The binder covers a patch on a DUF4160 domain-containing protein from Hyphomicrobiales. One part of the patch is a loop in which a histidine is followed by a run of prolines, with a glutamine from another loop nearby. The other is a helical surface where acidic side chains flank hydrophobic ones.

Target sequence: MPTVAVVDGVKIKFYPNDHPPPHFHAEFGEHRASIHIQTLKLLRGRLPENKRRAVVEWASERKDLLTDTFVRAIEKLPLEPLR

Starting minibinder, 65 residues: MRRIEDIPKSQMSEEMRRILREILRALRSGKASAVVYKLPDGDYRVIVWDDEDDDPSYVILTFRD

Predicted starting complex, target first:
Amino acid sequence: MPTVAVVDGVKIKFYPNDHPPPHFHAEFGEHRASIHIQTLKLLRGRLPENKRRAVVEWASERKDLLTDTFVRAIEKLPLEPLR
Amino acid sequence: MRRIEDIPKSQMSEEMRRILREILRALRSGKASAVVYKLPDGDYRVIVWDDEDDDPSYVILTFRD
Repeated sequence: MPTVAVVDGVKIKFYPNDHPPPHFHAEFGEHRASIHIQTLKLLRGRLPENKRRAVVEWASERKDLLTDTFVRAIEKLPLEPLR
Repeated sequence: MRRIEDIPKSQMSEEMRRILREILRALRSGKASAVVYKLPDGDYRVIVWDDEDDDPSYVILTFRD
């Protein structure tokens, strides 16, 4: 299950076939984006601005947790729901 | 792809110190990137990867307090 959290309706996902640099995926409706964890900048795609801000704020306090989740995902280990 | 090794901070081997120096050298030269982060239990983990590969190999190191 790649969805580990939902932030203001945005699904936060990690995939086992991803590669460094550490990043996560955000989905809202038809919008898709990938976000660099350390910088919180968009790597690919886009989100509505209000959704992007909510995700960035949520992620800004959880960078260590998100990085470890990325590592666990590419190591193909079980993922836990995030808060 | 190498697995994480758990080495107590006070007992870090000469081999591990050599590996860390090589990682630092690669980082200074710009050929590799790394992120250091903290686990909930207080241990630190580092992921290091090769910037020049589309499917980069990576190394994960864990440092216990």

All structures here are predicted, and every verdict on binding is computed from them rather than measured.

In the starting model, binder Y37, L39, R45, I47 and I60 project from three strands onto the target's helical surface, which includes D64, T67, D68, V71 and E75. Binder V35, W49, D55 and P56 meet the target loop running from H19 to P22. Binder Y58 spans both regions, and binder R3 pairs with target E75. Each mutant is compared with the parent, meaning the best design so far.

What happens when D55G removes a side chain from a binder loop?

Result: D55G gives a large predicted loss. The aspartate hydrogen-bonds to target H19 in the parent, and the mutant cannot be placed reliably on the target. Losing that bond or loosening the loop may be more than this parent can tolerate.

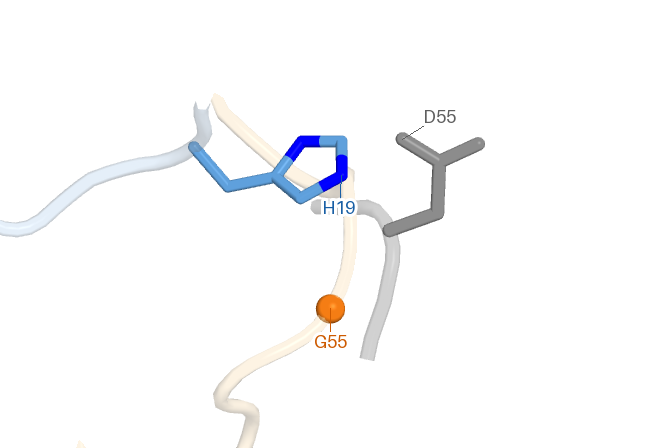
D55G beside target H19, with the old side chain in gray, the new residue in orange and the target's residues in blue. Here and below, any dashes link polar atoms that lie close in one sampled model; the text goes by what most predictions agree on, which may be fewer bonds.

How does Y37L, on the binder's first strand, affect binding?

Result: Predicted binding is much weaker with Y37L. The tyrosine lies against target D64, T67, D68 and V71 and hydrogen-bonds to D68, whereas the mutant has no dependable docked position. Leucine is hydrophobic but shorter, and probably cannot replace a broad ring bearing a hydrogen-bond donor.

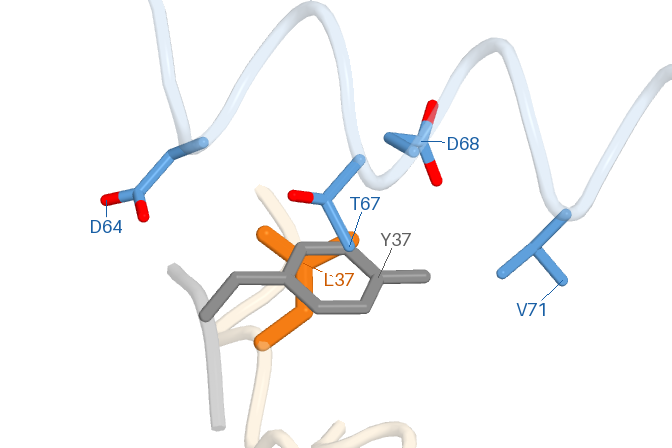
Y37L with target D64, T67, D68 and V71.

What does the loop mutation D54T do?

Result: D54T is predicted to be very harmful. The aspartate only grazes target H19, yet the mutant yields no convincing complex. So marginal a contact does not explain the size of the loss.

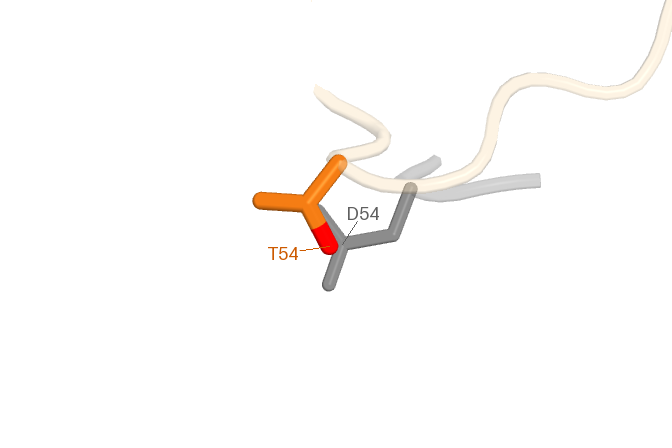
D54T laid onto the parent's pose, with no target residue near enough to draw.

How does R45K/I47L/D54G/D55G, which alters the second strand and the following loop, compare with the parent?

Result: The combination brings a large predicted loss. In the parent, binder R45 forms a salt bridge with target D68, binder I47 rests on target V71, and the two aspartates lie by target H19. The mutant's placement is uncertain. D55G alone is already damaging in this parent, so the conservative strand mutations cannot be judged separately.

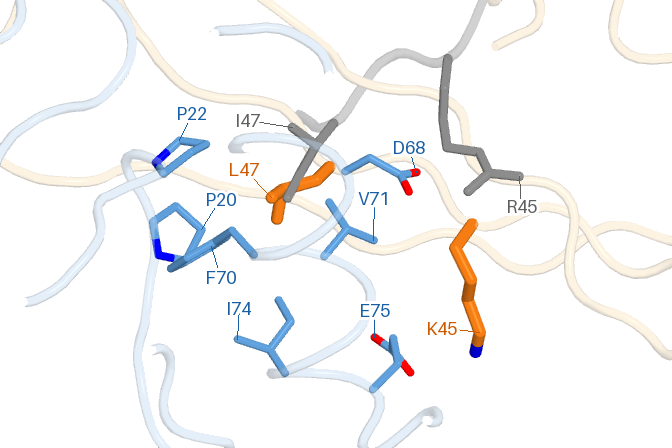
I47L and R45K among target residues including P20, D68, V71 and E75.

What follows when R45M puts an uncharged side chain on the second strand?

Result: R45M makes predicted binding far weaker. Methionine is long and flexible like arginine, but it cannot form the salt bridge to target D68, and no reliable binding arrangement emerges. Positive charge appears to matter opposite this acidic surface.

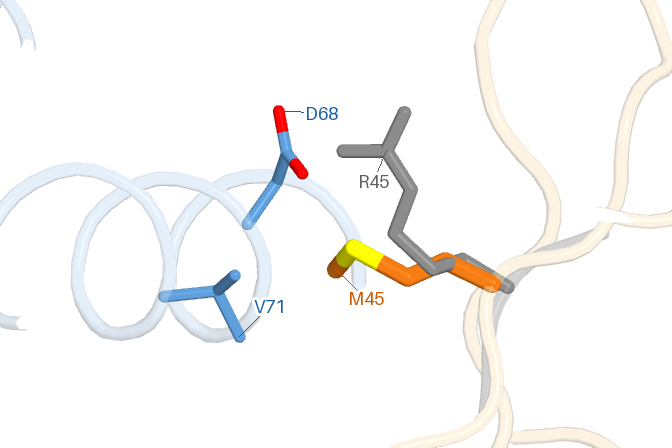
R45M laid onto the parent's pose beside target D68 and V71.

How does the first strand respond to Y37W?

Result: Y37W gives a large predicted gain, and this mutant becomes the parent. Like tyrosine, tryptophan contacts target D64, T67, D68 and V71 and hydrogen-bonds to D68. Its larger ring system may cover the helix more fully while still offering a donor, the indole NH. Elsewhere, target E75 gains a salt bridge from binder R45 and loses its hydrogen bond with binder Y58.

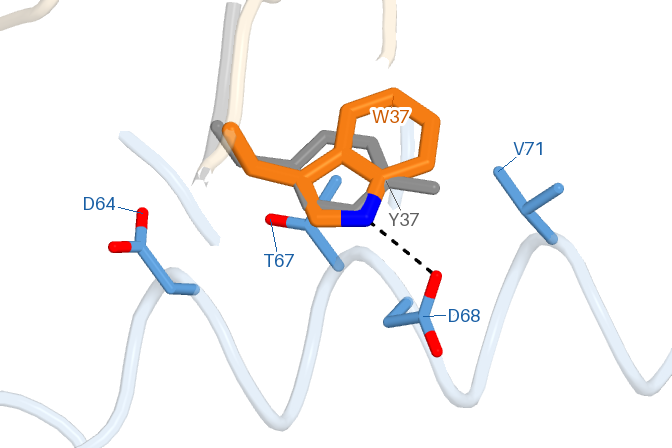
Y37W with target D64, T67, D68 and V71.

What is the effect of W49L on the second strand?

Result: W49L is predicted to be very harmful. The tryptophan lies across target P20, P21 and P22, and with leucine the model finds no trustworthy fit. Aromatic faces stack well against proline rings, an interaction that a smaller aliphatic side chain is unlikely to match.

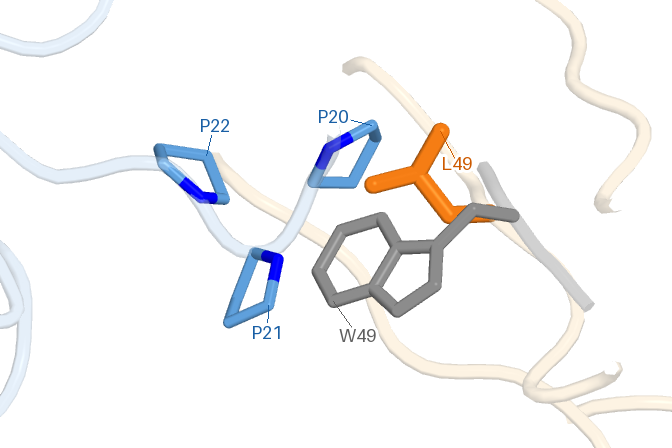
W49L laid onto the parent's pose beside target P20, P21 and P22.

Does D65Q, at the binder's C-terminus, change anything?

Result: Predicted binding is stronger with D65Q, which joins Y37W in the parent. Neither the aspartate nor the glutamine makes lasting contact with the target, so contacts do not explain the gain. Removing a negative charge might ease the approach to an acidic patch.

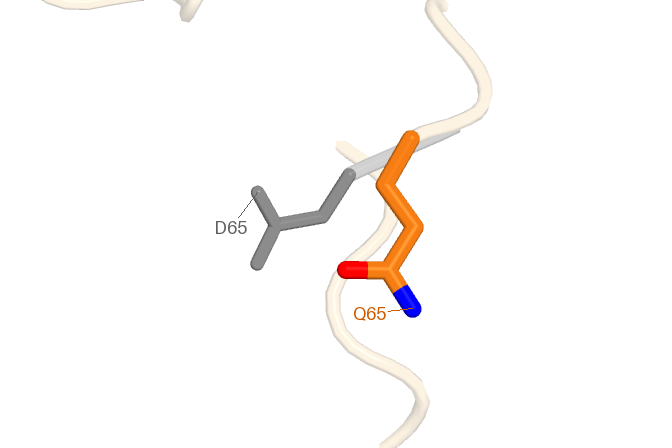
D65Q, with no target residue near enough to draw.

How does the loop mutation D54G fare on its own?

Result: D54G is predicted to be harmless, with no real gain, so the parent stays. Neither residue holds a contact with the target here. The earlier D54T involves both a different side chain and a different parent, and either could account for the contrast.

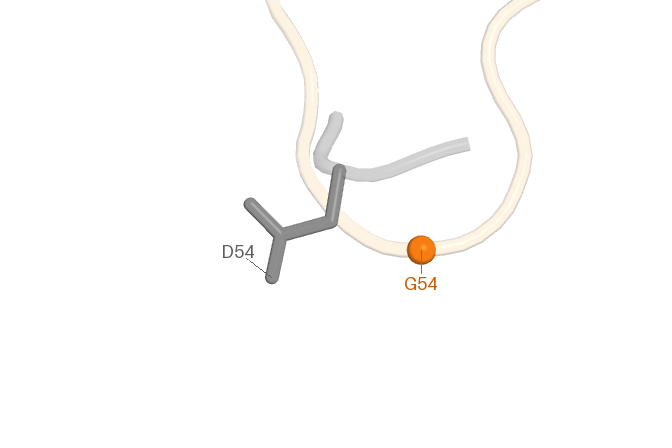
D54G, with no target residue within drawing range.

What happens when V35I adds one carbon to a first-strand side chain?

Result: A large predicted loss follows from V35I. Valine touches target P22 and Q38, while isoleucine keeps only P22. The hydrogen bond from binder D55 to target H19 also disappears. The extra bulk may shift how the binder sits on the target loops.

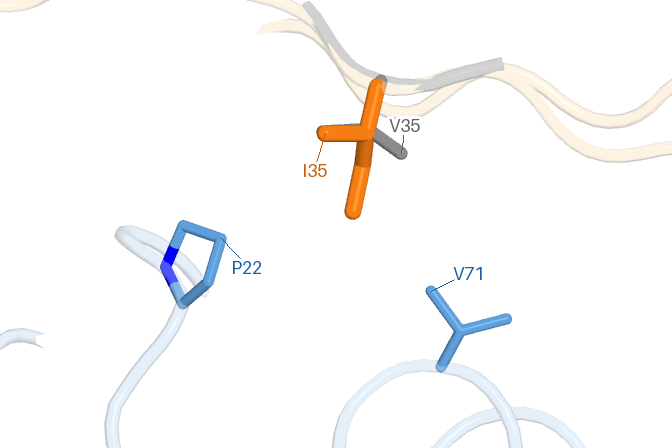
V35I with target P22 and V71, the old binder laid onto the new pose.

What does D55G do in a parent that carries Y37W/D65Q?

Result: D55G leaves predicted binding about the same and is not kept. The aspartate's packing and hydrogen bond with target H19 vanish, as does a contact between binder M1 and target Q38. The same mutation is very damaging in the starting design, which suggests that the improved interface depends less on this loop contact.

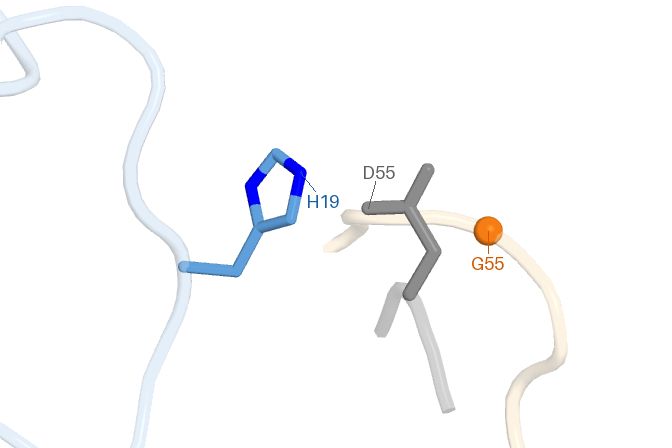
D55G beside target H19.

How does L39F/R45Y/D55S/P56Q, spread over two strands and a loop, turn out?

Result: Predicted binding is much weaker for this mutant, and its position on the target is unresolved. In the parent, binder L39 leans on target D68, and binder R45 pairs with target D68 and E75. Binder D55 bonds to target H19, while binder P56 skims target H19 and P20. Losing the arginine's charge is a plausible cause, given R45M, but this mutant does not isolate it.

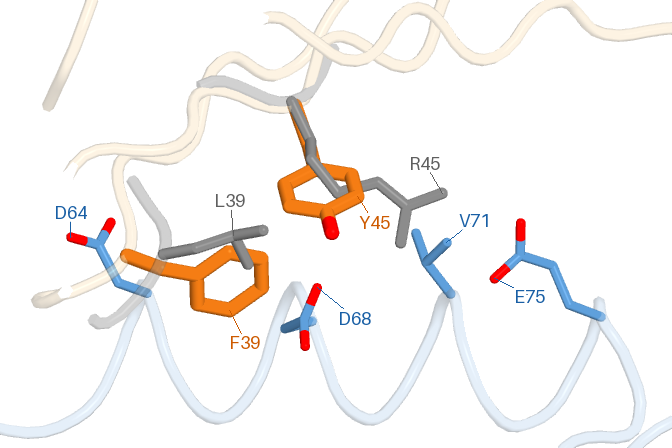
R45Y and L39F laid onto the parent's pose with target D64, D68, V71 and E75.

What comes of R2Y/W37V/R45N/D55G, which also changes the binder's N-terminal loop?

Result: Together these mutations are predicted to be very harmful. They remove the salt bridges from binder R2 to target D64 and from binder R45 to target D68 and E75, along with the tryptophan covering the helix and the aspartate bonded to target H19. No credible complex remains. The combined losses along the helix probably matter most, since D55G alone is tolerated in this parent.

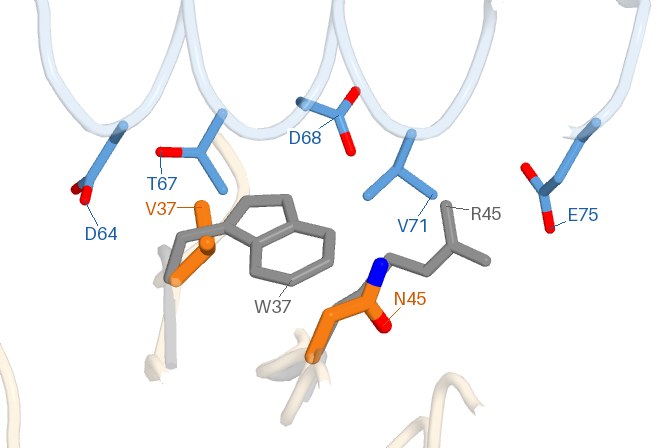
W37V and R45N laid onto the parent's pose with target D64, T67, D68, V71 and E75.

What comes of I4L/D54G/P56R/I60V, which changes three loop positions and the third strand?

Result: The set gives a predicted gain, and all four mutations pass into the parent. Binder R56 packs against target H19, where proline only brushed H19 and P20. Binder V60 keeps the isoleucine's contact with target V71 but not that with E75. Binder positions 4 and 54 have no persistent target contact before or after, and binder D55 loses its hydrogen bond to target H19. The long arginine may engage the histidine ring better, though no single mutation can be credited.

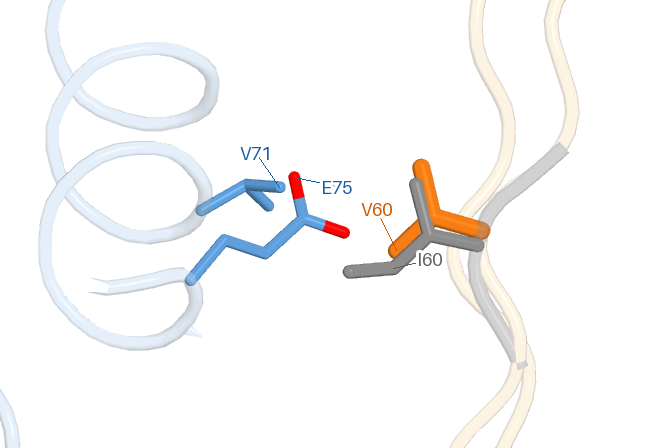
I60V with target V71 and E75.

How does R2P/V35A/R45T/W49Y, touching the N-terminal loop and two strands, compare?

Result: This mutant shows a large predicted loss and has no well-defined bound position. Proline and threonine cannot make the salt bridges from binder R2 to target D64 and from binder R45 to target D68 and E75. Alanine offers less surface than valine to target P22 and Q38, and tyrosine less than tryptophan to the target prolines. Both halves of the interface change at once, so the blame cannot be apportioned.

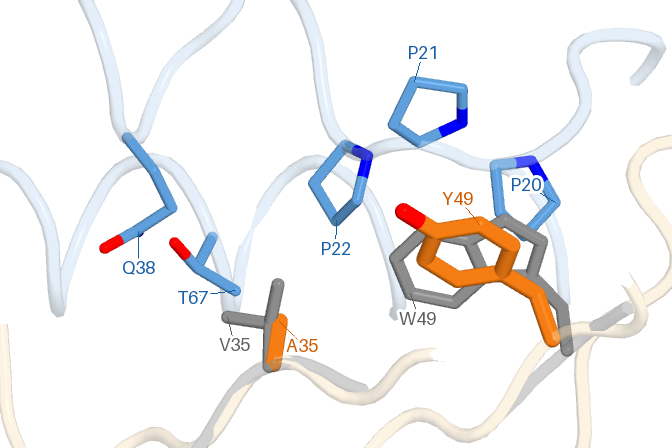
W49Y and V35A laid onto the parent's pose with target P20, P21, P22, Q38 and T67.

What does L39F, on the first strand, do by itself?

Result: With L39F, predicted binding is far weaker. Leucine sits against target D68, but the mutant does not dock convincingly. The rigid phenyl ring may crowd a spot where binder W37 and R45 also reach that aspartate.

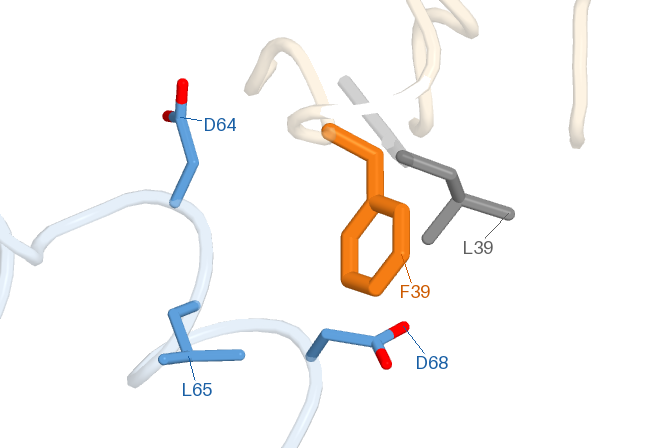
L39F with target D64, L65 and D68.

What happens when W37K places a positive charge opposite the acidic helix?

Result: W37K is predicted to be very harmful. Tryptophan covers target D64, T67, D68 and V71 and hydrogen-bonds to D68, while the lysine mutant cannot be positioned with confidence. Lysine could in principle pair with an aspartate, but it lacks a flat face. Together with the leucine and valine mutants, this suggests that the position needs a broad aromatic ring.

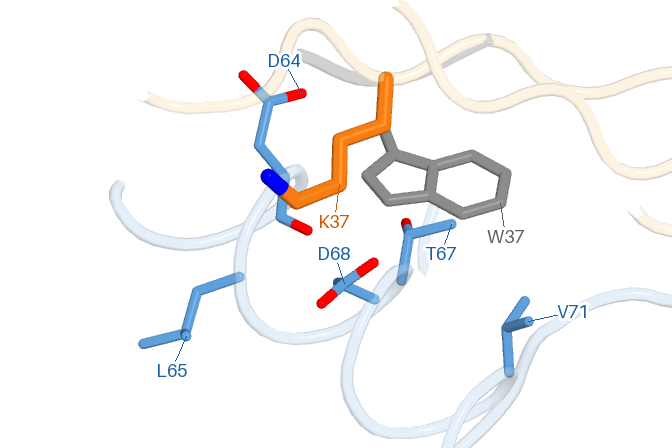
W37K laid onto the parent's pose with target D64, L65, T67, D68 and V71.

The best design overall carries I4L/Y37W/D54G/P56R/I60V/D65Q. Its predicted binding is much stronger than that of the starting design, and its interface is modelled with confidence.

Final sequence: MRRLEDIPKSQMSEEMRRILREILRALRSGKASAVVWKLPDGDYRVIVWDDEDGDRSYVVLTFRQ

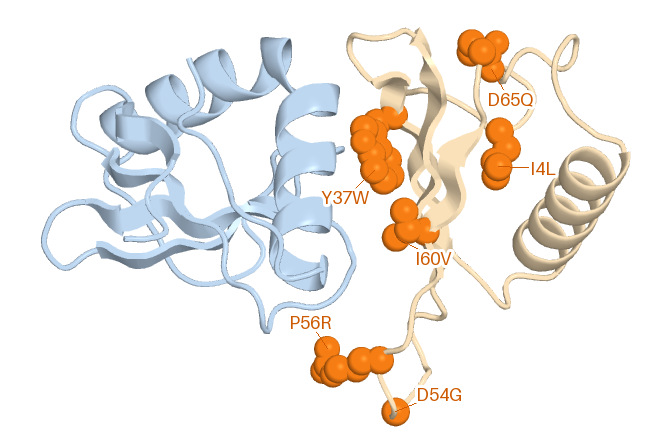
The whole final complex, with the target in pale blue, the binder in pale orange and side chains that differ from the start as orange spheres.

Against the target's helical surface, the predictions favor a large aromatic hydrogen-bond donor at binder position 37, with tryptophan the best of those tried. They also favor arginine at binder position 45 to pair with target D68 and E75, and leucine over phenylalanine at position 39. Binder R2 adds a salt bridge to target D64, and the aliphatic binder residues I47 and V60 cover target V71, although none of these three positions is tested alone.

Against the target loops, the predictions favor binder W49 across the prolines and a compact valine at binder position 35, beside target P22 and Q38. Binder Y58, which is never varied, links target P20 and I74. Binder positions 54 to 56 appear more adaptable once Y37W/D65Q is present, and target H19 can be met by a hydrogen bond from binder D55 or by packing from binder R56. Away from the interface, glutamine is preferred to aspartate at the binder's C-terminus.

The binder changes to avoid, by these predictions, are removing the rings at 37 or 49, neutralizing 45, and adding bulk at 35 or 39.